Side-chain preferences of an antibody Fv modeled against a ParE-like toxin domain

The surface covered by the binder combined a lysine-bearing helical stretch with a neighboring patch of aromatic side chains. It belonged to a ParE-like toxin domain-containing protein from Xenorhabdus. All structures were computed, and every effect on binding is a prediction drawn from them, not a measurement.

Target sequence: MMICHSRTPEKIMSKAKMQLNRFKQGERISRKVKCTGKQKGAYSTLKINVGAFWRLLSRDAGKNWELMTHERYNKEILK

Starting Fv: VH: EVQLVQSGPELKKPGASVKVSCKASGYTFTNNLMNWVRQAPGQGLEWMGWINPDTGEPTYADDFKGRFVFSLDTSVSTAYLQISSLKAEDTAVYYCERDDENSNWGQGTLVTVSS VL: DIQVTQSPSSLSASVGDRVTITCITSTDVDYYLNWYQQKPGKVPKLLISGYHRLQPGVPSRFSGSGSGTDFTLTISSLQPEDVATYYCLQDGSTPETFGQGTKVEIK

Modelled complex:
């Protein structure tokens, strides 16, 4: 399941869906993320890169994903 | 090493059809969008669109909606561009380009449409 | 559709000169502006993505700057091997749009 910002470029949406298909098929494209805020340690937090400037973030070990800019991602992992 | 190898040059008459191939190697074909770019002789680059090899869905620039069809055969990691009802103004080099942070281009395929 | 106006259309400069090429987009494309180099008789090559990200193996004399609608490619010290046509491409909106190109020659 993926949630995205309403202003995401069409190309980025296509790339994100392709990345999630790779993850779903077992390819090791995700990284564990060190969260420093109150979400620390509760669930396995994962990221997937979508090019240089976008990220997919999961807080539930890859069940649900949020597509965001790398700038927003950096803020999110501090929560 | 990523390689995109395109089919050889084509000489066609107006009204004919052509199918250009772009065989990919060195990466998982379904992981990247494949762009098509046209360059008429002495002219600039023109984005034609892309095909999503994961879903098979093409996206076309407005000028290329109609006679231009993107397709693929994932079993041989190959993308295709088919042009029907060829016109003289279709004379150009057609490139496939792997949409990636490091971009990879095919060598180009010259299609010449002449009476 | 986003229009991309590239200037100048051509230029001639001496080895060692600083060269500047400009792309202006009709709409804000944020950082989604890329620069390509096409040497005579060769296929295009990506130099810069995301308006400023230099591709691996591209000499450091190339740089990109700008954002939004105004973007610049700079060659700090032109070399003989930089003779080429340079194109910008916006990919922040579909359809993607190339600038018309800038032909760079040595005097």
């Amino acid at each position: 399941m993926m949630i995205c910002h309403s202003r995401t470029p069409e190309k980025i949406m296509s790339k994100a869906k392709m990345q999630l298909n790779r993850f779903k098929q077992g390819e090791r494209i995700s990284r564990k993320v060190k969260c420093t805020g109150k979400q620390k340690g509760a669930y396995s937090t994962l990221k997937i890169n979508v090019g240089a400037f976008w990220r997919l973030l999961s807080r539930d070990a890859g069940k649900n994903w949020e597509l965001m800019t790398h700038e927003r991602y950096n803020k999110e992992i501090l929560k | 090493e990523v390689q995109l190898v395109q089919s050889g040059p084509e000489l066609k008459k107006p009204g004919a059809s052509v199918k250009v191939s772009c065989k990919a190697s060195g990466y998982t074909f379904t992981n990247n969008l494949m762009n098509w770019v046209r360059q008429a002789p002495g002219q600039g680059l023109e984005w034609m669109g892309w095909i999503n090899p994961d879903t098979g869905e093409p996206t076309y620039a407005d000028d290329f909606k109609g006679r231009f069809v993107f397709s693929l055969d994932t079993s041989v990691s190959t993308a295709y561009l088919q042009i029907s009802s060829l016109k003289a103004e279709d004379t150009a080099v057609y490139y496939c380009e792997r949409d990636d942070e490091n971009s990879n281009w095919g060598q180009g395929t010259l299609v010449t449409v002449s009476s | 559709d986003i229009q991309v106006t590239q200037s100048p259309s051509s230029l001639s400069a001496s080895v060692g000169d600083r060269v500047t090429i400009t792309c202006i987009t009709s709409t804000d494309v944020d950082y989604y502006l890329n620069w390509y180099q096409q040497k005579p008789g060769k296929v295009p090559k990506l130099l810069i993505s995301g308006y400023h990200r230099l591709q691996p193996g591209v000499p450091s004399r190339f740089s990109g700057s700008g954002s939004g609608t105004d973007f610049t490619l700079t060659i700090s010290s032109l070399q003989p091997e930089d003779v080429a046509t340079y194109y910008c491409l916006q990919d922040g909106s579909t359809p993607e749009t190339f600038g018309q190109g800038t032909k760079v020659e040595i005097k």

Numbering runs sequentially along each chain. Binder residues are marked heavy or light, and unmarked residues belong to the target. Each candidate carried one swap and was compared with the parent sequence, the best design up to that point.

(1) Light Y32→M replaced a CDR-L1 tyrosine that touched P9 and hydrogen-bonded to W54. The swap appeared to enhance modeled binding and was carried forward. Methionine kept P9 and reached I12, suggesting that a flexible nonpolar chain suited this spot, although the hydrogen bond was lost, as were contacts of heavy P53 with M18 and light Y31 with F53.

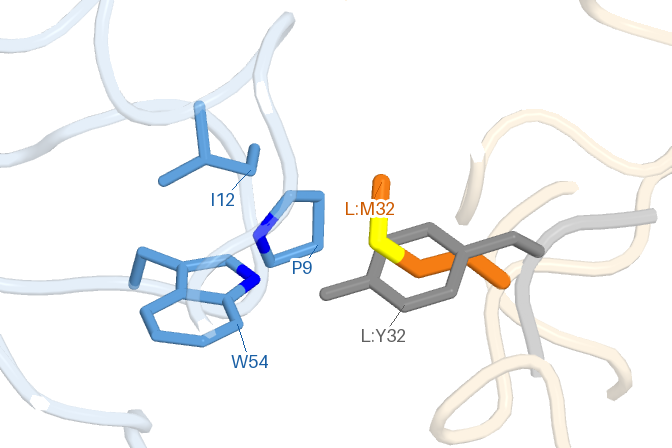
Light Y32→M beside target P9, I12 and W54, with the old side chain gray, the new one orange and target residues blue. These views use one predicted model apiece and draw its polar contacts as dashes; the discussion ignores those that don't recur across predictions.

(2) Light G92→R altered a CDR-L3 glycine that only grazed P9. It was expected to raise affinity and joined the parent sequence. Arginine lay against P9 and hydrogen-bonded to the R7 backbone, while light Y31 regained F53 and hydrogen-bonded to W54. The longer reach probably helped.

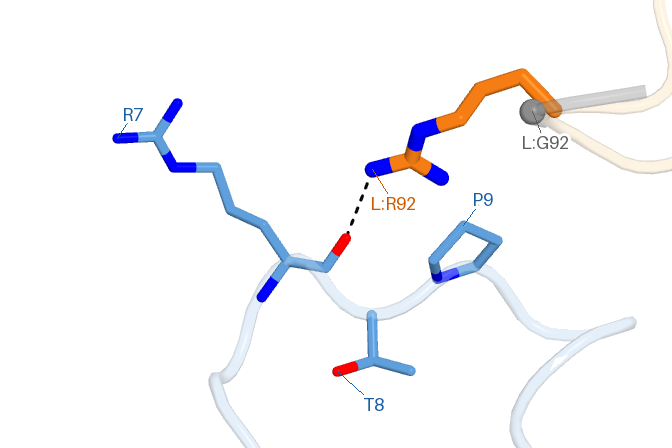
Light G92→R with target R7, T8 and P9.

(3) Heavy E101→P removed a CDR-H3 glutamate hydrogen-bonded to the A52 backbone. With proline installed, the Fv was predicted to be an inferior binder. Proline made no lasting target contact; its ring cannot accept that bond and may also have constrained the loop.

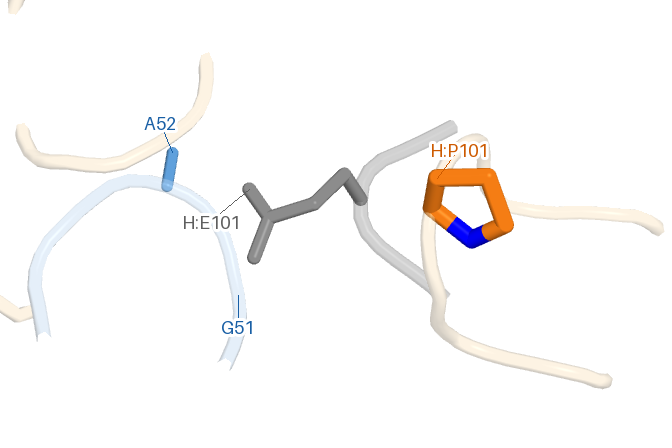
Heavy E101→P with target G51 and A52.

(4) Light Y31→F took the hydroxyl from a CDR-L1 ring that rested on F53 and W54 and hydrogen-bonded to the latter. This candidate was predicted to bind better and became the parent sequence. Phenylalanine kept both aromatic neighbors and added T69, while heavy L33 gained contact with K15 and heavy D99 with K11. Nonpolar fit apparently mattered more than the hydrogen bond.

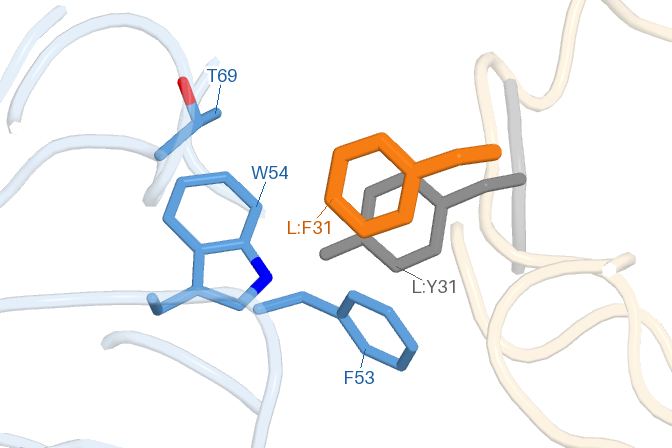
Light Y31→F with target F53, W54 and T69.

(5) Light D91→R reversed the charge of a CDR-L3 aspartate salt-bridged to K11. The modeled interaction suffered. Arginine put positive charge beside the lysine, and the likely repulsion and lost bridge seemed to outweigh gains elsewhere, including a hydrogen bond from heavy N35 to K11.

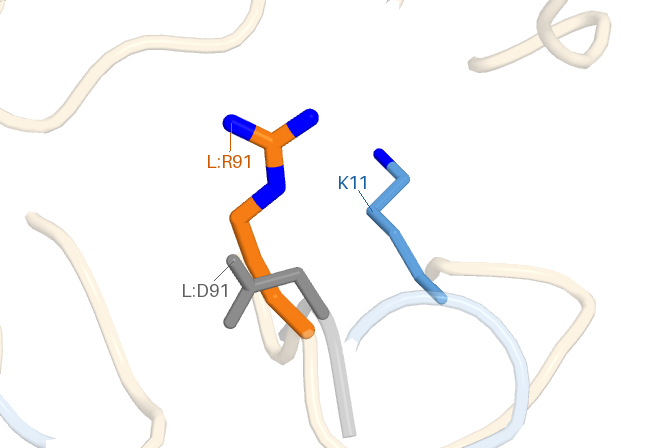
Light D91→R with target K11.

(6) Light R53→Y exchanged a CDR-L2 arginine that lay across A52 and F53. The result was no appreciable shift in predicted binding, and the parent sequence stood. Tyrosine retained only F53, which light S49 now also touched. One large side chain could apparently stand in for another.

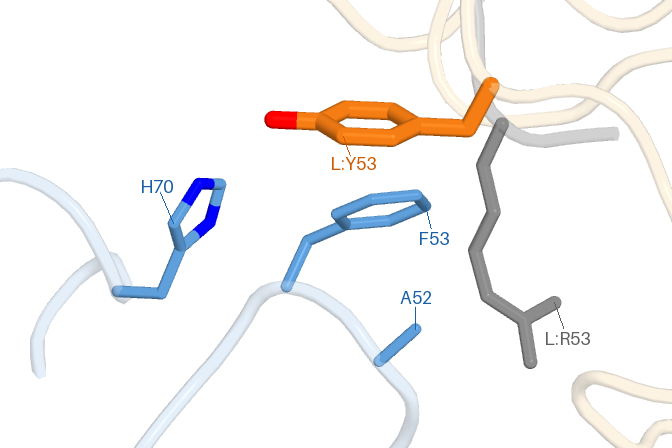
Light R53→Y with target A52, F53 and H70.

(7) Heavy D54→S shortened a CDR-H2 aspartate that contacted M18 and hydrogen-bonded to N21. Modeled binding appeared essentially unaffected. Serine merely brushed M18 and lacked the bond, which therefore seemed to contribute little.

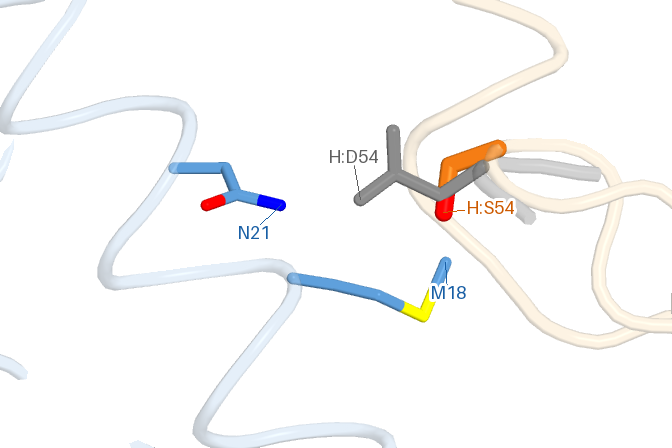
Heavy D54→S with target M18 and N21.

(8) Light R53→G removed the side chain covering A52 and F53. The swap was expected to lower affinity. Glycine held no persistent target contact, so the cost plausibly came from uncovering this nonpolar patch.

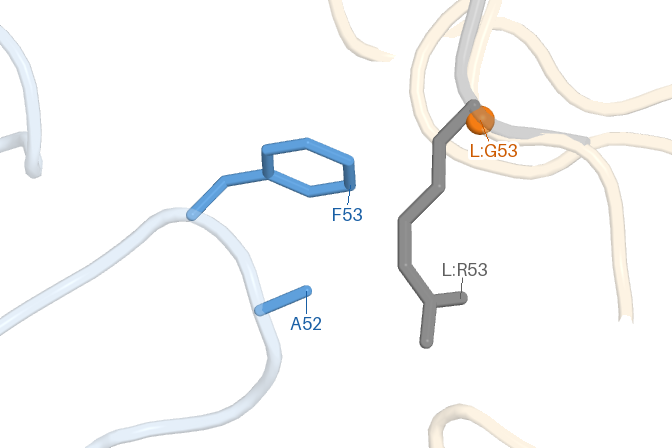
Light R53→G with target A52 and F53.

(9) Heavy P53→T replaced a CDR-H2 proline resting against M18. With threonine installed, the Fv was predicted to be a roughly equivalent binder. The new residue hardly reached M18, implying that the proline's contact was dispensable.

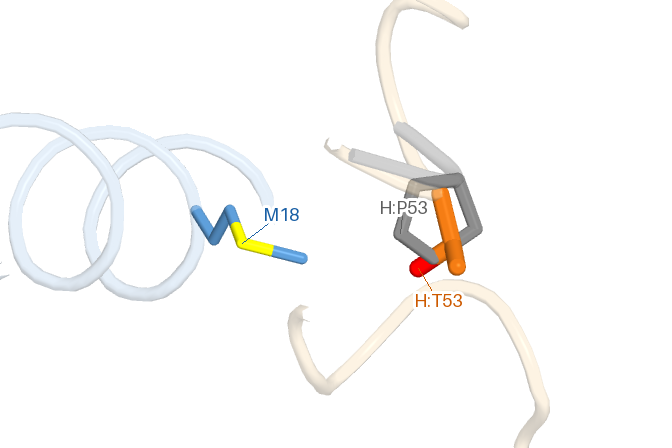
Heavy P53→T with target M18.

(10) Light R92→K exchanged the arginine that touched P9 and bonded to the R7 backbone, close to that residue's own positive charge. The candidate was expected to bind about as well. Lysine lacked the bond and only skimmed P9, so length or charge may have mattered more than those particular contacts.

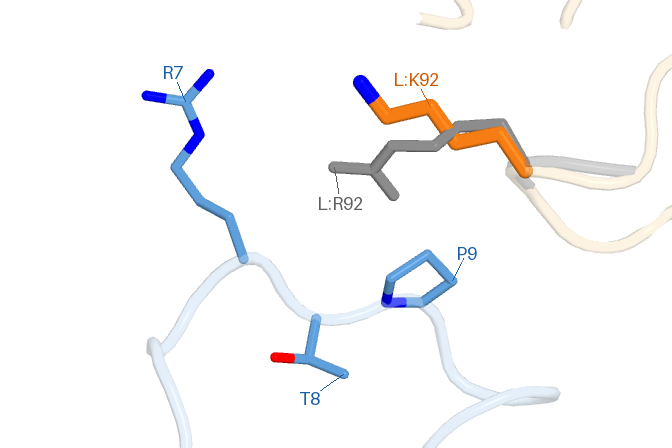
Light R92→K with target R7, T8 and P9.

(11) Heavy N31→Y enlarged a CDR-H1 asparagine lying against R22. The modeled interaction was largely unaffected. Tyrosine kept R22 and extended to E27, forming a hydrogen bond there. Such a bond may gain little where water competes for the same groups.

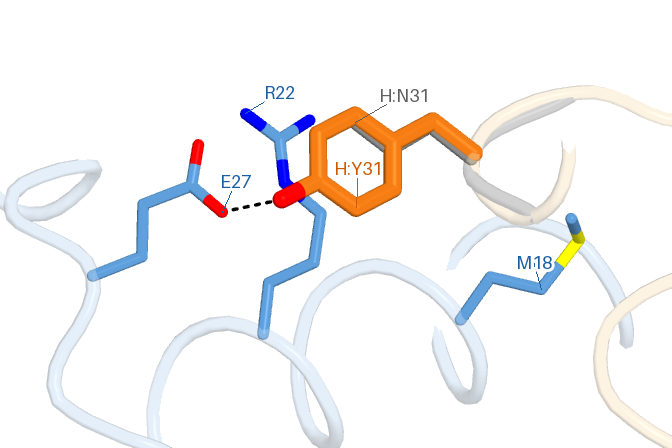
Heavy N31→Y with target M18, R22 and E27.

(12) Heavy D54→G deleted the side chain that met M18 and N21. No real shift in predicted binding followed. Glycine had no sustained target contact, which, together with the serine result, suggested that this position carried little of the interface.

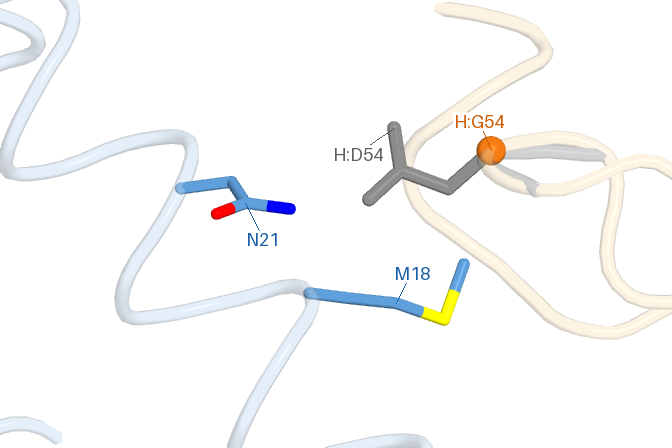
Heavy D54→G with target M18 and N21.

(13) Heavy W50→Y put a smaller ring in place of the CDR-H2 tryptophan flanking K11. Modeled binding appeared about the same. Tyrosine still lay against K11, and heavy N35 gained a hydrogen bond to that lysine, perhaps offsetting the salt bridge lost by light D91.

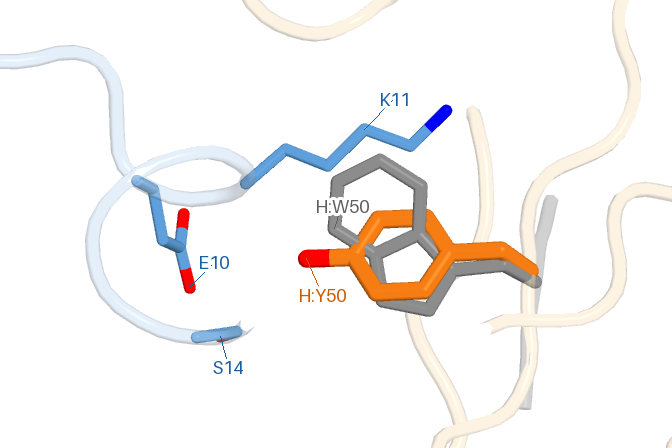
Heavy W50→Y with target E10, K11 and S14.

(14) Light G50→M added a side chain to a CDR-L2 glycine in faint contact with F53. The swap was expected to lower affinity sharply. Methionine pressed against F53, light R53 lost A52, and heavy L33 moved from K15 to S14. Crowding or backbone strain may have been responsible, though the contacts alone did not explain so large a loss.

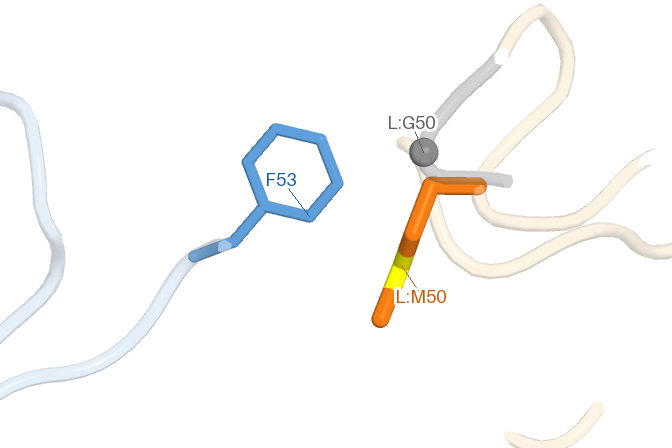
Light G50→M with target F53.

(15) Heavy T30→I changed a CDR-H1 threonine that scarcely reached M18. With isoleucine installed, the Fv was predicted to be a comparable binder. The contact remained marginal, and heavy P53 lost M18. The position was probably too distant for added hydrophobicity to help.

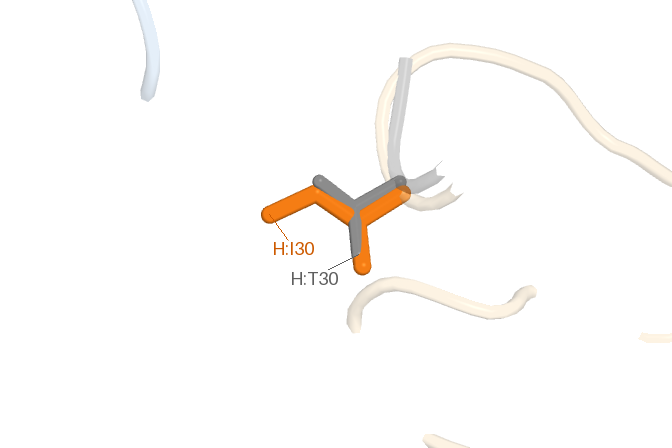
Heavy T30→I, with no target residue near enough to be drawn.

(16) Light E96→Y replaced a CDR-L3 glutamate salt-bridged to K11. This candidate was predicted to bind worse. Tyrosine lay alongside the lysine, and heavy L33 lost K15. A neutral ring seemed a poor substitute for the complementary charge.

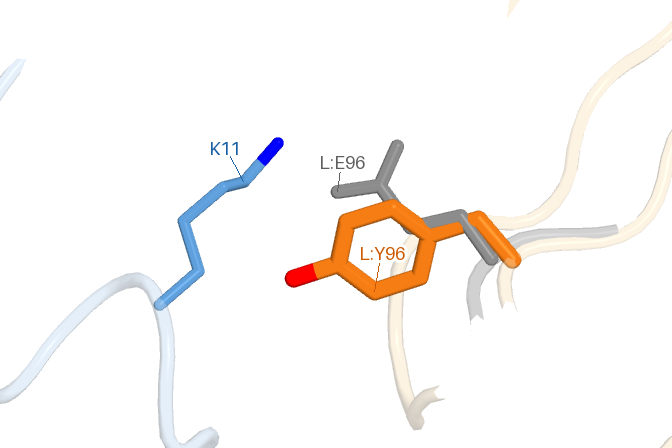
Light E96→Y with target K11.

(17) Light R53→P put proline where arginine had spanned A52 and F53. The modeled interaction suffered severely. Proline kept F53 but not A52, and heavy L33 lost K15, although several contacts appeared elsewhere. Since even glycine had cost less, proline's backbone restriction may have distorted CDR-L2, adding to the loss of bulk.

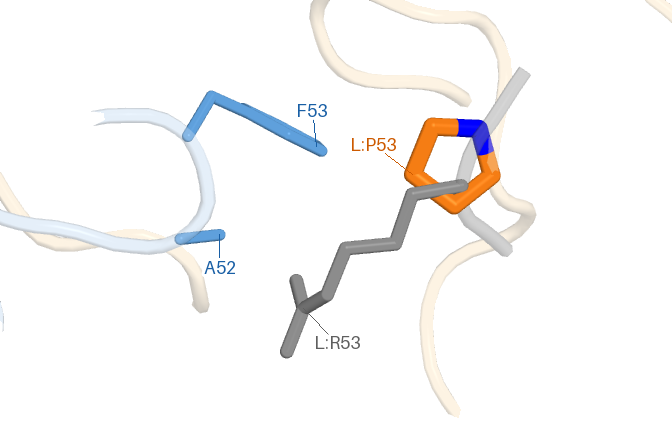
Light R53→P with target A52 and F53.

(18) Light R92→S shortened the arginine that reached P9 and the R7 backbone. The result was a decline in predicted binding. Serine only brushed P9, yet so had the tolerated lysine, so contacts did not explain the difference. The series as a whole pointed to a long, positively charged side chain.

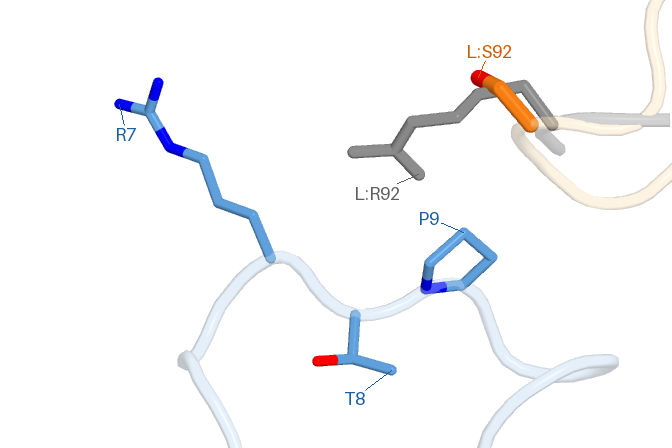
Light R92→S with target R7, T8 and P9.

The best design was the fourth candidate, combining light Y32→M, G92→R and Y31→F with an unchanged heavy chain. It was predicted to bind far better than the starting Fv, and its interface was modeled with confidence.

Final Fv: VH: EVQLVQSGPELKKPGASVKVSCKASGYTFTNNLMNWVRQAPGQGLEWMGWINPDTGEPTYADDFKGRFVFSLDTSVSTAYLQISSLKAEDTAVYYCERDDENSNWGQGTLVTVSS VL: DIQVTQSPSSLSASVGDRVTITCITSTDVDFMLNWYQQKPGKVPKLLISGYHRLQPGVPSRFSGSGSGTDFTLTISSLQPEDVATYYCLQDRSTPETFGQGTKVEIK

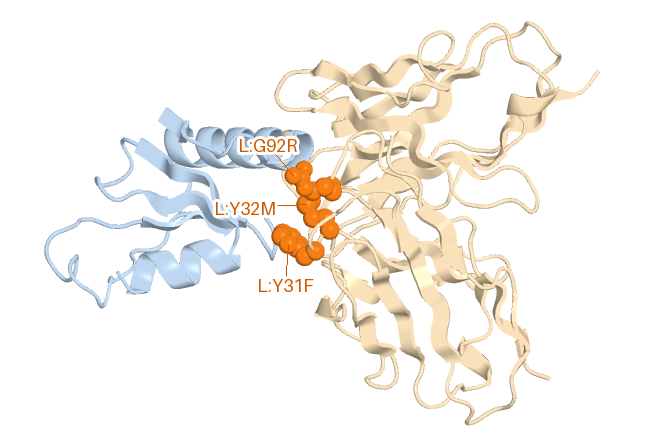
The final complex, with the target pale blue, the binder pale orange and side chains that differ from the start shown as orange spheres.

The predictions favored acidic side chains around K11, supplied by light D91 and E96. Heavy D99 bridged both K11 and K15, and heavy L33 lay along the same helix, but neither was varied. Nonpolar surface was best met in kind, with phenylalanine at light 31 against F53, W54 and T69, and methionine at light 32 against P9 and I12. Light 92 favored arginine or lysine, light 53 a large residue such as arginine or tyrosine, and heavy 101 a glutamate able to bond to the A52 backbone. Heavy 50 accepted tryptophan or tyrosine, while heavy 30, 31, 53 and 54, near M18, N21 and R22, tolerated the swaps tried without benefit. The models argued against replacing the light-chain acids beside K11 with basic or aromatic residues, shortening light 53 or 92, and placing proline at heavy 101. They weighed most heavily against methionine in place of light G50 and proline at light 53.